# Designing a minibinder against a bacterial ester cyclase

The target is a bacterial ester cyclase.

Target sequence: MTDARTVIDAHIDAFNTREPANEPWSSDAELIAPGGSFAGRDQVLGFLSVFQGAFPDGRLSVHSYVIDAEHASVEGVFAGVHDGVLQSPQGAVDPTGRSVTFRWSATYGVRGSELVSEHLYFDQLDFLGQLGLLPG

Starting binder sequence: SGPSPENMKDVRKILRLMRRNFNSPDEAAGWLLMVAQHYGISTKALNDFTEENYEEVFAKALADDKLRELALKFLKEADRRRREREGLPPDEDD

Co-folded model of the target and the binder:
Amino acid sequence: MTDARTVIDAHIDAFNTREPANEPWSSDAELIAPGGSFAGRDQVLGFLSVFQGAFPDGRLSVHSYVIDAEHASVEGVFAGVHDGVLQSPQGAVDPTGRSVTFRWSATYGVRGSELVSEHLYFDQLDFLGQLGLLPG
Amino acid sequence: SGPSPENMKDVRKILRLMRRNFNSPDEAAGWLLMVAQHYGISTKALNDFTEENYEEVFAKALADDKLRELALKFLKEADRRRREREGLPPDEDD
Repeated sequence: MTDARTVIDAHIDAFNTREPANEPWSSDAELIAPGGSFAGRDQVLGFLSVFQGAFPDGRLSVHSYVIDAEHASVEGVFAGVHDGVLQSPQGAVDPTGRSVTFRWSATYGVRGSELVSEHLYFDQLDFLGQLGLLPG
Repeated sequence: SGPSPENMKDVRKILRLMRRNFNSPDEAAGWLLMVAQHYGISTKALNDFTEENYEEVFAKALADDKLRELALKFLKEADRRRREREGLPPDEDD
């Protein structure tokens, strides 16, 4: 049996190397994020692709794991340069050239060697602020 | 029901703009899902999305008048900014 950390790390690696075929998302996967929910492997890849497009060199890293028989939770960082277009639901944001480093947390559901869910949390105000998109 | 012939003109323009302004059908789908959810529009039409069927699925989703109008508005502005950034002439279809 593949442990939860190995599956999560496979996702992080596939995301960072831009290799969607290597993503461990199941066909029935679900991702819930501040920007919406995504049902099925293809929609999940769609959500991830928006970040990869805005940050061509963007990378996820995991800094801590809490793995339980019923849960797998992580804390990590996303770091990248805003050199692509950010396709936001309120309009495209042209590349700003700004660097971001923001913390994220997620609870993952794992089934065998597949990810079946991710509940993703990050501070959108902090993210937008680092991009210079907040007043003041 | 599906888009009218006039609305299909707008749908085809949206699909063309998506090909110009997104890196992949996945990115376009992620964006369209986020727009729909942000504005309270059903995402049911997108349930069957894959990279192989995206044009058909997007056309079905864009039968919704509000989603189609939002997509066209946002993509026209995104394309205008991209063309300005890349030193290209304005799009004749605008």

All structures and binding outcomes here are computational predictions rather than measurements.

## Design 1: W31M

W31M is predicted to be strongly unfavorable for binding. Trp31, in the binder's second helix, rests against target Gln87 and hydrogen-bonds to the backbone of target Ser88. Methionine has neither the broad ring nor a side-chain hydrogen-bond donor, which may explain why the variant cannot be placed reliably on the target.

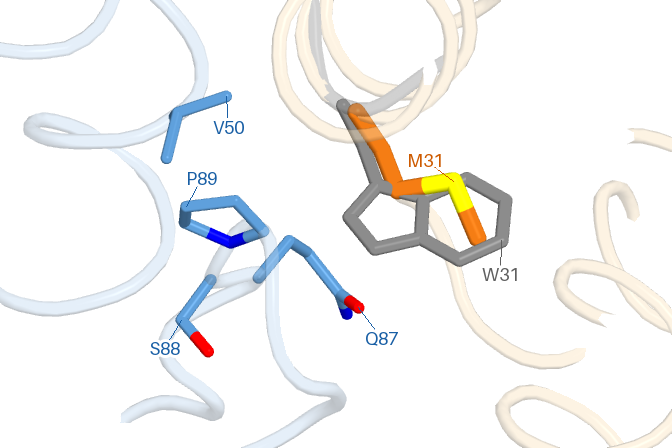
W31M, with the old side chain in gray, the new one in orange, and target Val50, Gln87, Ser88 and Pro89 in blue. Throughout, dashed lines are the polar contacts of just the one model drawn; some don't hold up in repeat predictions, and the text doesn't count them.

## Design 2: A78M

On this prediction, A78M would make binding much weaker. Ala78, in the binder's fourth helix, only grazes target Ala92. With methionine there, no convincing bound arrangement emerges, so a long nonpolar side chain seems a poor match for this spot.

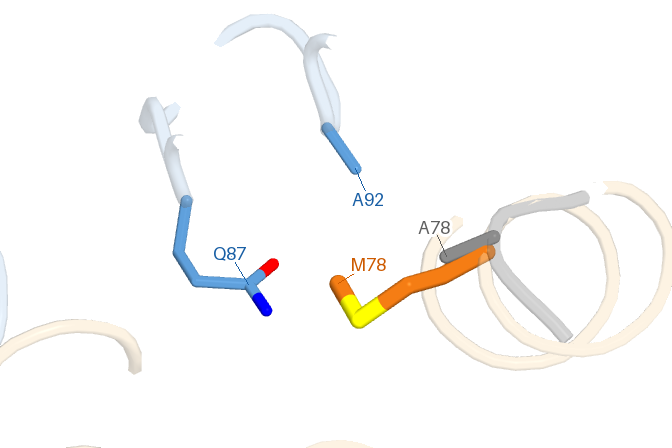
A78M beside target Gln87 and Ala92.

## Design 3: F22R

Compared with the starting design, F22R has a strongly negative computed effect. Phe22, in the loop after the binder's first helix, lies against target Gln87, while the arginine variant has no dependable placement. A flat ring can cover a glutamine side chain in a way that a flexible, charged one probably cannot.

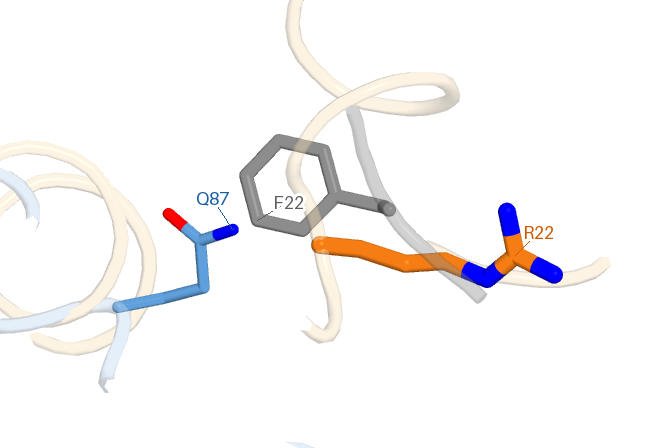
F22R near target Gln87, with the variant laid onto the earlier design's pose.

## Design 4: G2R

Predicted binding after G2R is stronger. Position 2 lies in the binder's N-terminal loop, where neither glycine nor arginine keeps a lasting contact with the target, so the contacts do not explain the gain. G2R is carried forward in the best design so far.

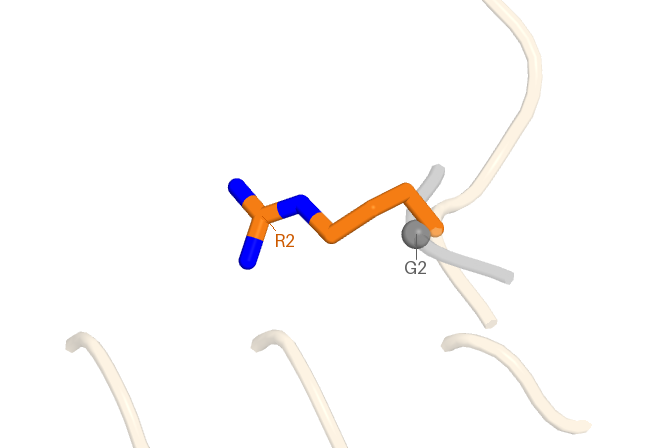
G2R, with no target residue close enough to be drawn.

## Design 5: N21F

N21F is modelled as highly unfavorable. Asn21, in the binder's first helix, hydrogen-bonds to target Gln87 through its own backbone. Phenylalanine could in principle keep that bond, yet the variant's position on the target becomes uncertain. The bulky ring may disturb the local shape that presents the backbone.

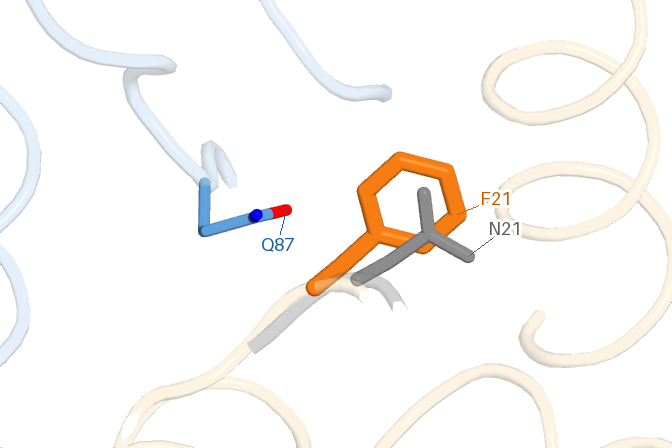
N21F near target Gln87, with the variant superimposed on the earlier design's pose.

## Design 6: E27S

E27S would be expected to weaken binding greatly. Glu27, in the binder's second helix, lies across target Ser49, Val50 and Gln87, whereas serine only brushes target Gly46 and Ser49. The likely loss is reach, since a glutamate offers a length of side chain for packing as well as a charge.

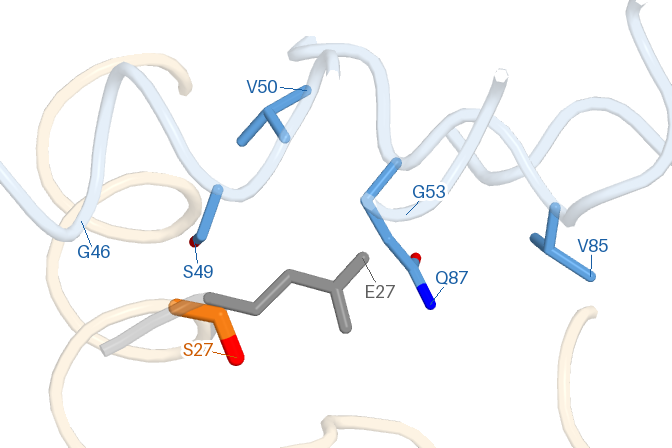
E27S with target Gly46, Ser49, Val50, Gly53, Val85 and Gln87.

## Design 7: W31Y

Against the best design so far, the computed outcome of W31Y is strongly negative. Binder Trp31 meets target Gln87 and the Ser88 backbone, but tyrosine yields no well-defined complex. Although tyrosine is aromatic and can donate a hydrogen bond, its ring is smaller and its donor sits elsewhere, suggesting that the geometry of the indole matters.

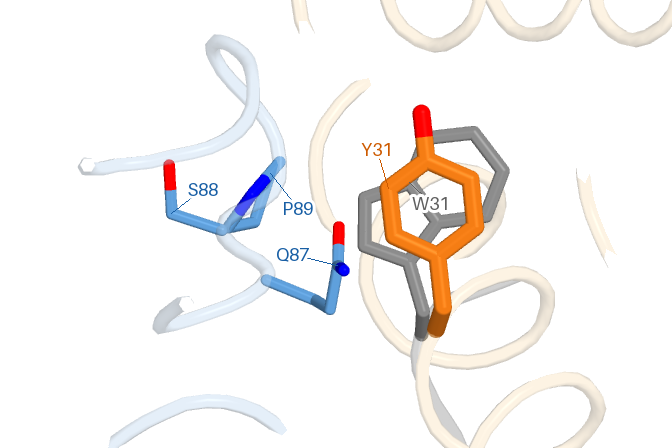
W31Y beside target Gln87, Ser88 and Pro89.

## Design 8: Q37H

Modelled binding after Q37H is much weaker. Gln37, in the binder's second helix, sits against the target strand residues Gly36 and Ser37 and hydrogen-bonds to the Ser37 backbone. Histidine instead contacts target Gly35 and Gly36 and lacks that bond. Binder Met34 gains a contact with target Phe47, but this apparently cannot make up for the lost hold on the strand.

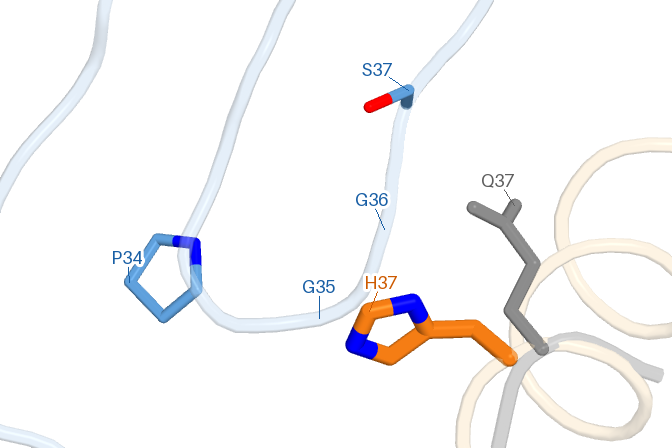
Q37H with target Pro34, Gly35, Gly36 and Ser37.

## Design 9: W31Y/Y39L

W31Y/Y39L is predicted to be very unfavorable. In the binder's second helix, Trp31 engages target Gln87 and Ser88, while Tyr39 only skims target Pro89 and Gln90. The double variant has no trustworthy bound structure. Because W31Y alone causes a large predicted loss, this design says little about Y39L.

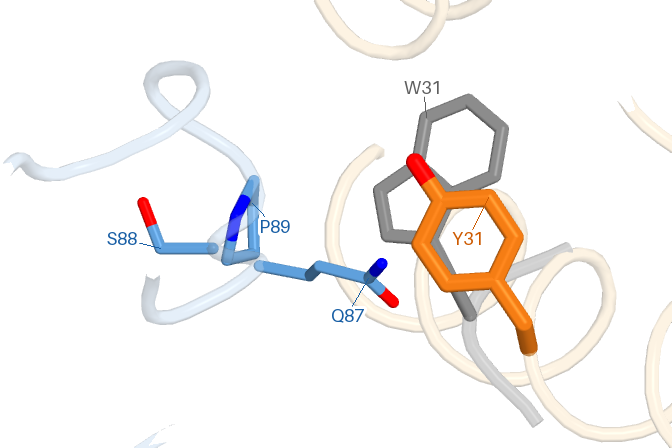
The W31Y substitution of this pair, near target Gln87, Ser88 and Pro89.

## Design 10: D26K/H38Y

By this calculation, D26K/H38Y would make binding far weaker. Both positions are in the binder's second helix, where Asp26 touches target Leu45 and His38 rests on target Pro89 and Gln90. Lysine might seem suited to the nearby target Asp42, but the variant settles into no clear binding mode. Either substitution, or both, could be responsible.

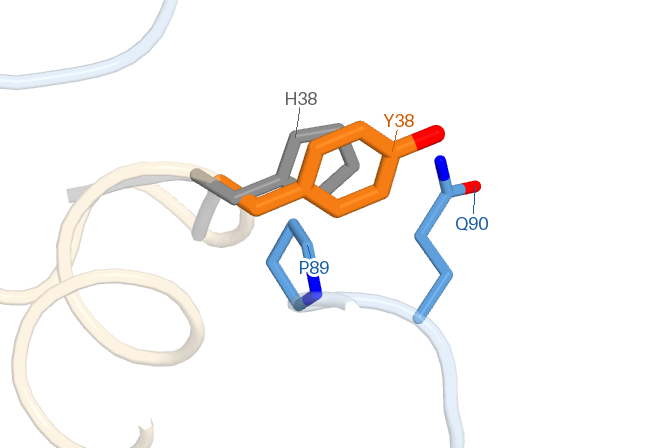
H38Y near target Pro89 and Gln90, with the variant laid onto the earlier design's pose.

## Design 11: A78Q

Relative to the best design so far, A78Q is computed to be positive for binding. Where binder Ala78 hardly reaches target Ala92, glutamine packs against it and hydrogen-bonds to target Gln87. Binder Arg85 meanwhile loses its contact with target Pro95. Since the similarly sized methionine fares badly here, the polar amide probably matters more than added bulk. A78Q is carried forward with G2R.

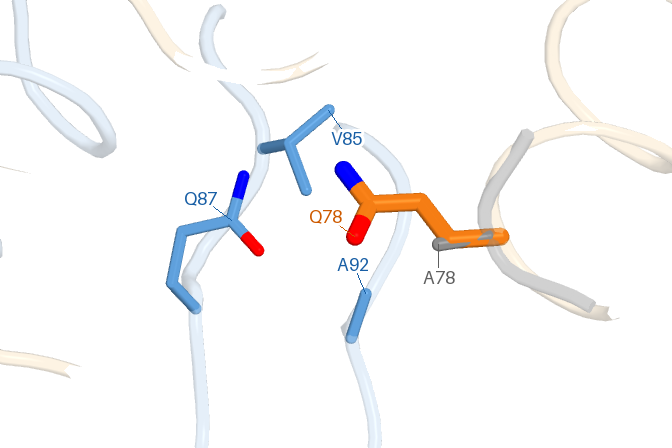
A78Q with target Val85, Gln87 and Ala92.

## Design 12: M34Y/H38Q

Expected binding after M34Y/H38Q is far weaker. In the binder's second helix, Met34 nestles among target Phe38, Val50 and Pro89, and His38 covers target Pro89 and Gln90. The variant cannot be positioned with confidence. A rigid tyrosine may fit this nonpolar patch less well than a pliable methionine, but its effect cannot be separated from that of H38Q.

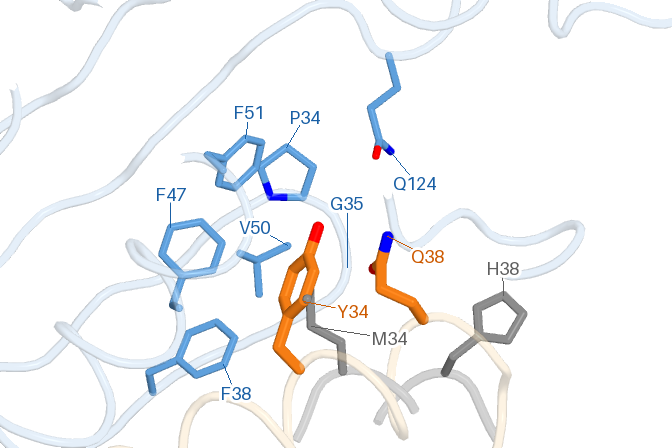
M34Y/H38Q with target Pro34, Gly35, Phe38, Phe47, Val50, Phe51 and Gln124.

## Design 13: N23M

N23M is strongly unfavorable in the prediction. Asn23, in the loop between the binder's first two helices, makes only glancing contact with target Gly53, and methionine makes no consistent contact. So small a difference does not explain the result, though asparagine may help shape the loop that carries binder Phe22.

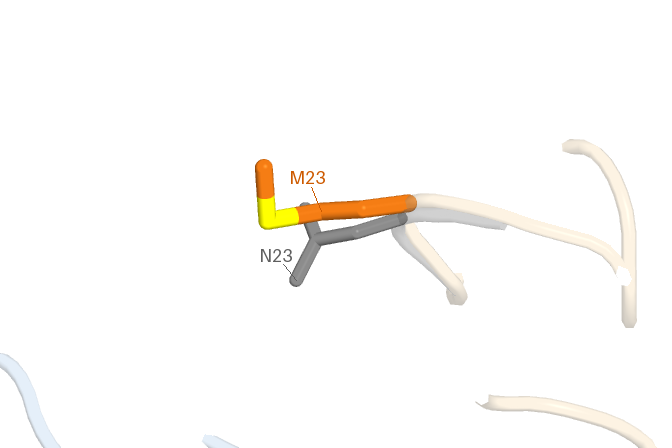
N23M, with the old binder laid onto the new pose and no target residue close enough to be drawn.

## Design 14: Q37D

On this prediction, Q37D would weaken binding sharply. Binder Gln37 lies along target Gly36 and Ser37 and bonds to the Ser37 backbone, while the shorter aspartate scarcely reaches target Gly35 and Gly36. Binder Asp26 also comes close to the like-charged target Asp42. Histidine and aspartate both lose the backbone bond, which suggests that this site needs glutamine's length and amide together.

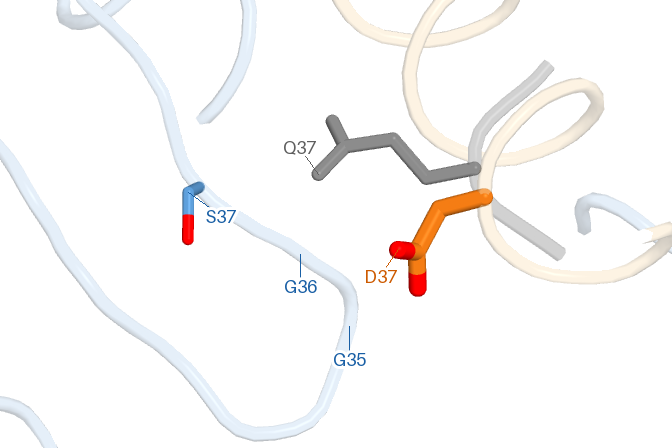
Q37D beside target Gly35, Gly36 and Ser37.

## Design 15: F22K

Set against the best design so far, F22K has a large negative computed effect. Binder Phe22 leans on target Gln87, but lysine holds no stable contact. The backbone bond from binder Asn21 to target Gln87 also disappears, as does the contact between binder Met34 and target Pro89. Together with F22R, this suggests that the ring helps seat the surrounding interface.

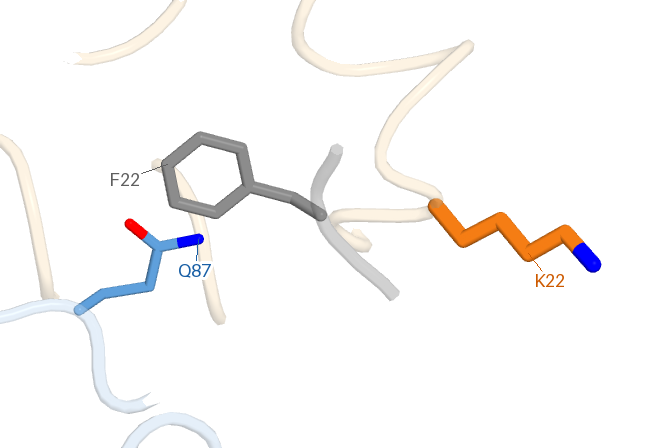
F22K near target Gln87.

## Design 16: T50D

Predicted binding after T50D is about the same. Thr50, in a binder loop, lightly touches target Asp42, and aspartate puts a like charge beside it. The repulsion appears to cost little, perhaps because water screens it at this loose contact. T50D is not carried forward.

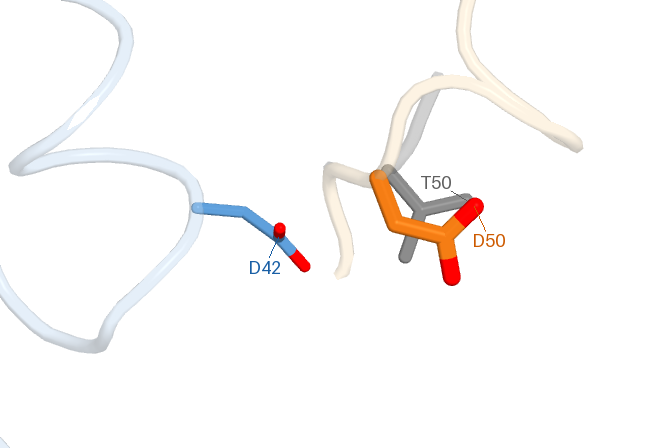
T50D beside target Asp42.

## Design 17: W31Y

W31Y, now made in a binder carrying both G2R and A78Q, is again predicted to be highly unfavorable. Without the contacts of binder Trp31 with target Gln87 and Ser88, the bound arrangement is once more uncertain. Binder Gln78 apparently does not make the tryptophan dispensable.

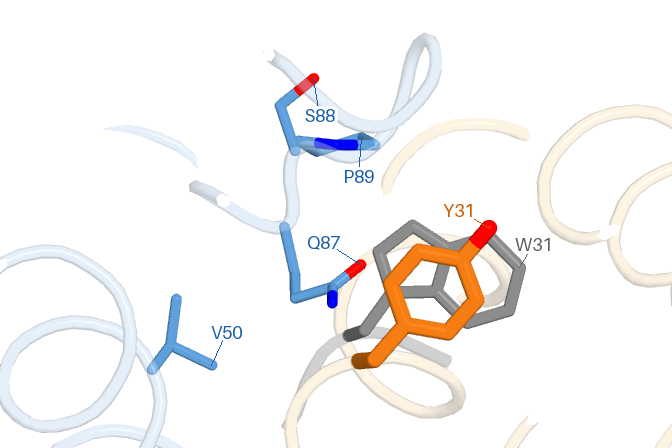
W31Y with target Val50, Gln87, Ser88 and Pro89.

## Design 18: R81N

As modelled, R81N would leave binding essentially unchanged. Arg81, in the binder's fourth helix, hydrogen-bonds to the backbone of target Ala92 and lies against target Asp94 in a salt bridge. Asparagine keeps only a faint contact with Asp94. Surface salt bridges often add little because water competes for the charges, which may apply here. R81N is not kept.

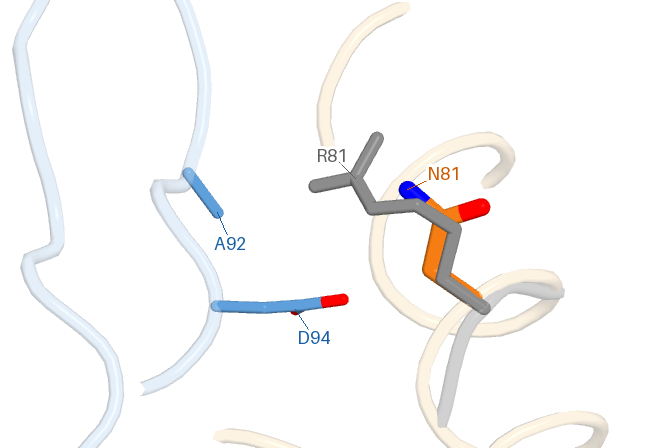
R81N near target Ala92 and Asp94.

## Design 19: D26Y/R81K

Compared with the best design so far, D26Y/R81K has a positive computed outcome. Binder Tyr26 retains aspartate's contact with target Leu45 and adds packing and a hydrogen bond with target Asp42. Binder Lys81 keeps the bond to the target Ala92 backbone but gives up arginine's packing and salt bridge with target Asp94. Replacing an acid with a hydrogen-bond donor near Asp42 is a plausible benefit, though neither substitution is tested alone. Both are kept.

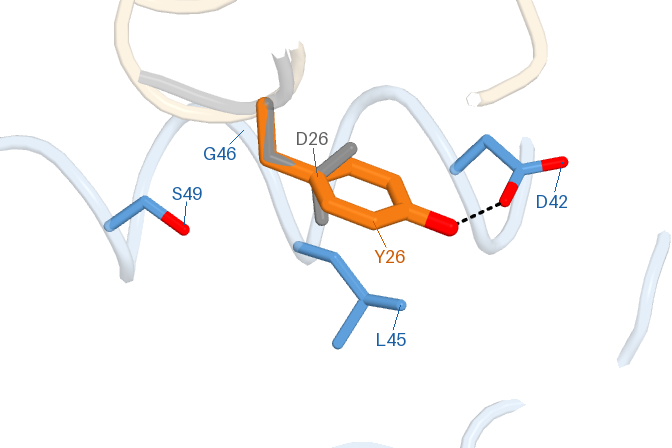
The D26Y substitution of this pair, with target Asp42, Leu45, Gly46 and Ser49.

## The overall best design

The overall best is design 19, carrying G2R/D26Y/A78Q/R81K. It is predicted to bind far better than the starting design, and its interface is modelled with confidence.

Final binder sequence: SRPSPENMKDVRKILRLMRRNFNSPYEAAGWLLMVAQHYGISTKALNDFTEENYEEVFAKALADDKLRELALKFLKEQDRKRREREGLPPDEDD

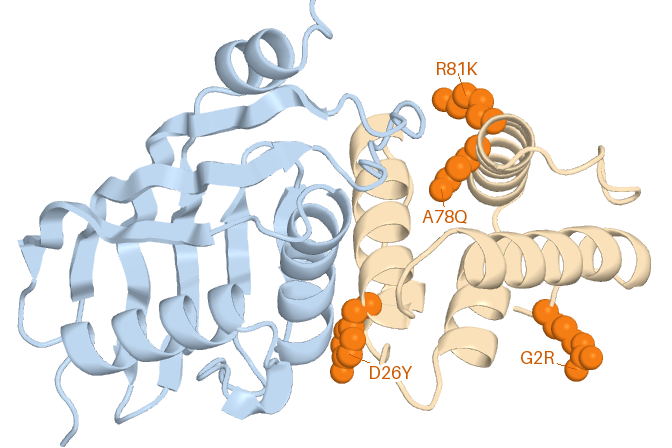
The whole final complex, with the target in pale blue, the binder in pale orange, and side chains that differ from the start as orange spheres.

## What this target wants from a binder

The predictions favor an interface carried by the binder's second helix. It supplies the long Glu27 across target Ser49, Val50 and Gln87, the indole of Trp31 at target Gln87 and Ser88, and the amide of Gln37 at the target Ser37 backbone. Binder Met34 on the nonpolar patch and His38 on target Pro89 and Gln90 also look worth keeping, although they are changed only in double substitutions.

Target Gln87 is a focal point, met also by the binder's Asn21 backbone and Phe22 ring. Nearby, the predictions prefer polar glutamine to alanine or methionine at binder position 78. Its packing against target Ala92 persists in the final complex, although its hydrogen bond to Gln87 does not. Binder Tyr26 and Lys81 are favored as a pair, and Arg2 is favored without an evident contact. Binder positions 50 and 81 tolerate the substitutions tried.

The predictions argue against a smaller side chain at binder position 27 or 31, a positive charge in place of Phe22, and replacements for Gln37 that lose its backbone bond. They also disfavor larger nonpolar side chains at binder positions 21, 23 and 78, even where the original side chain has little contact with the target.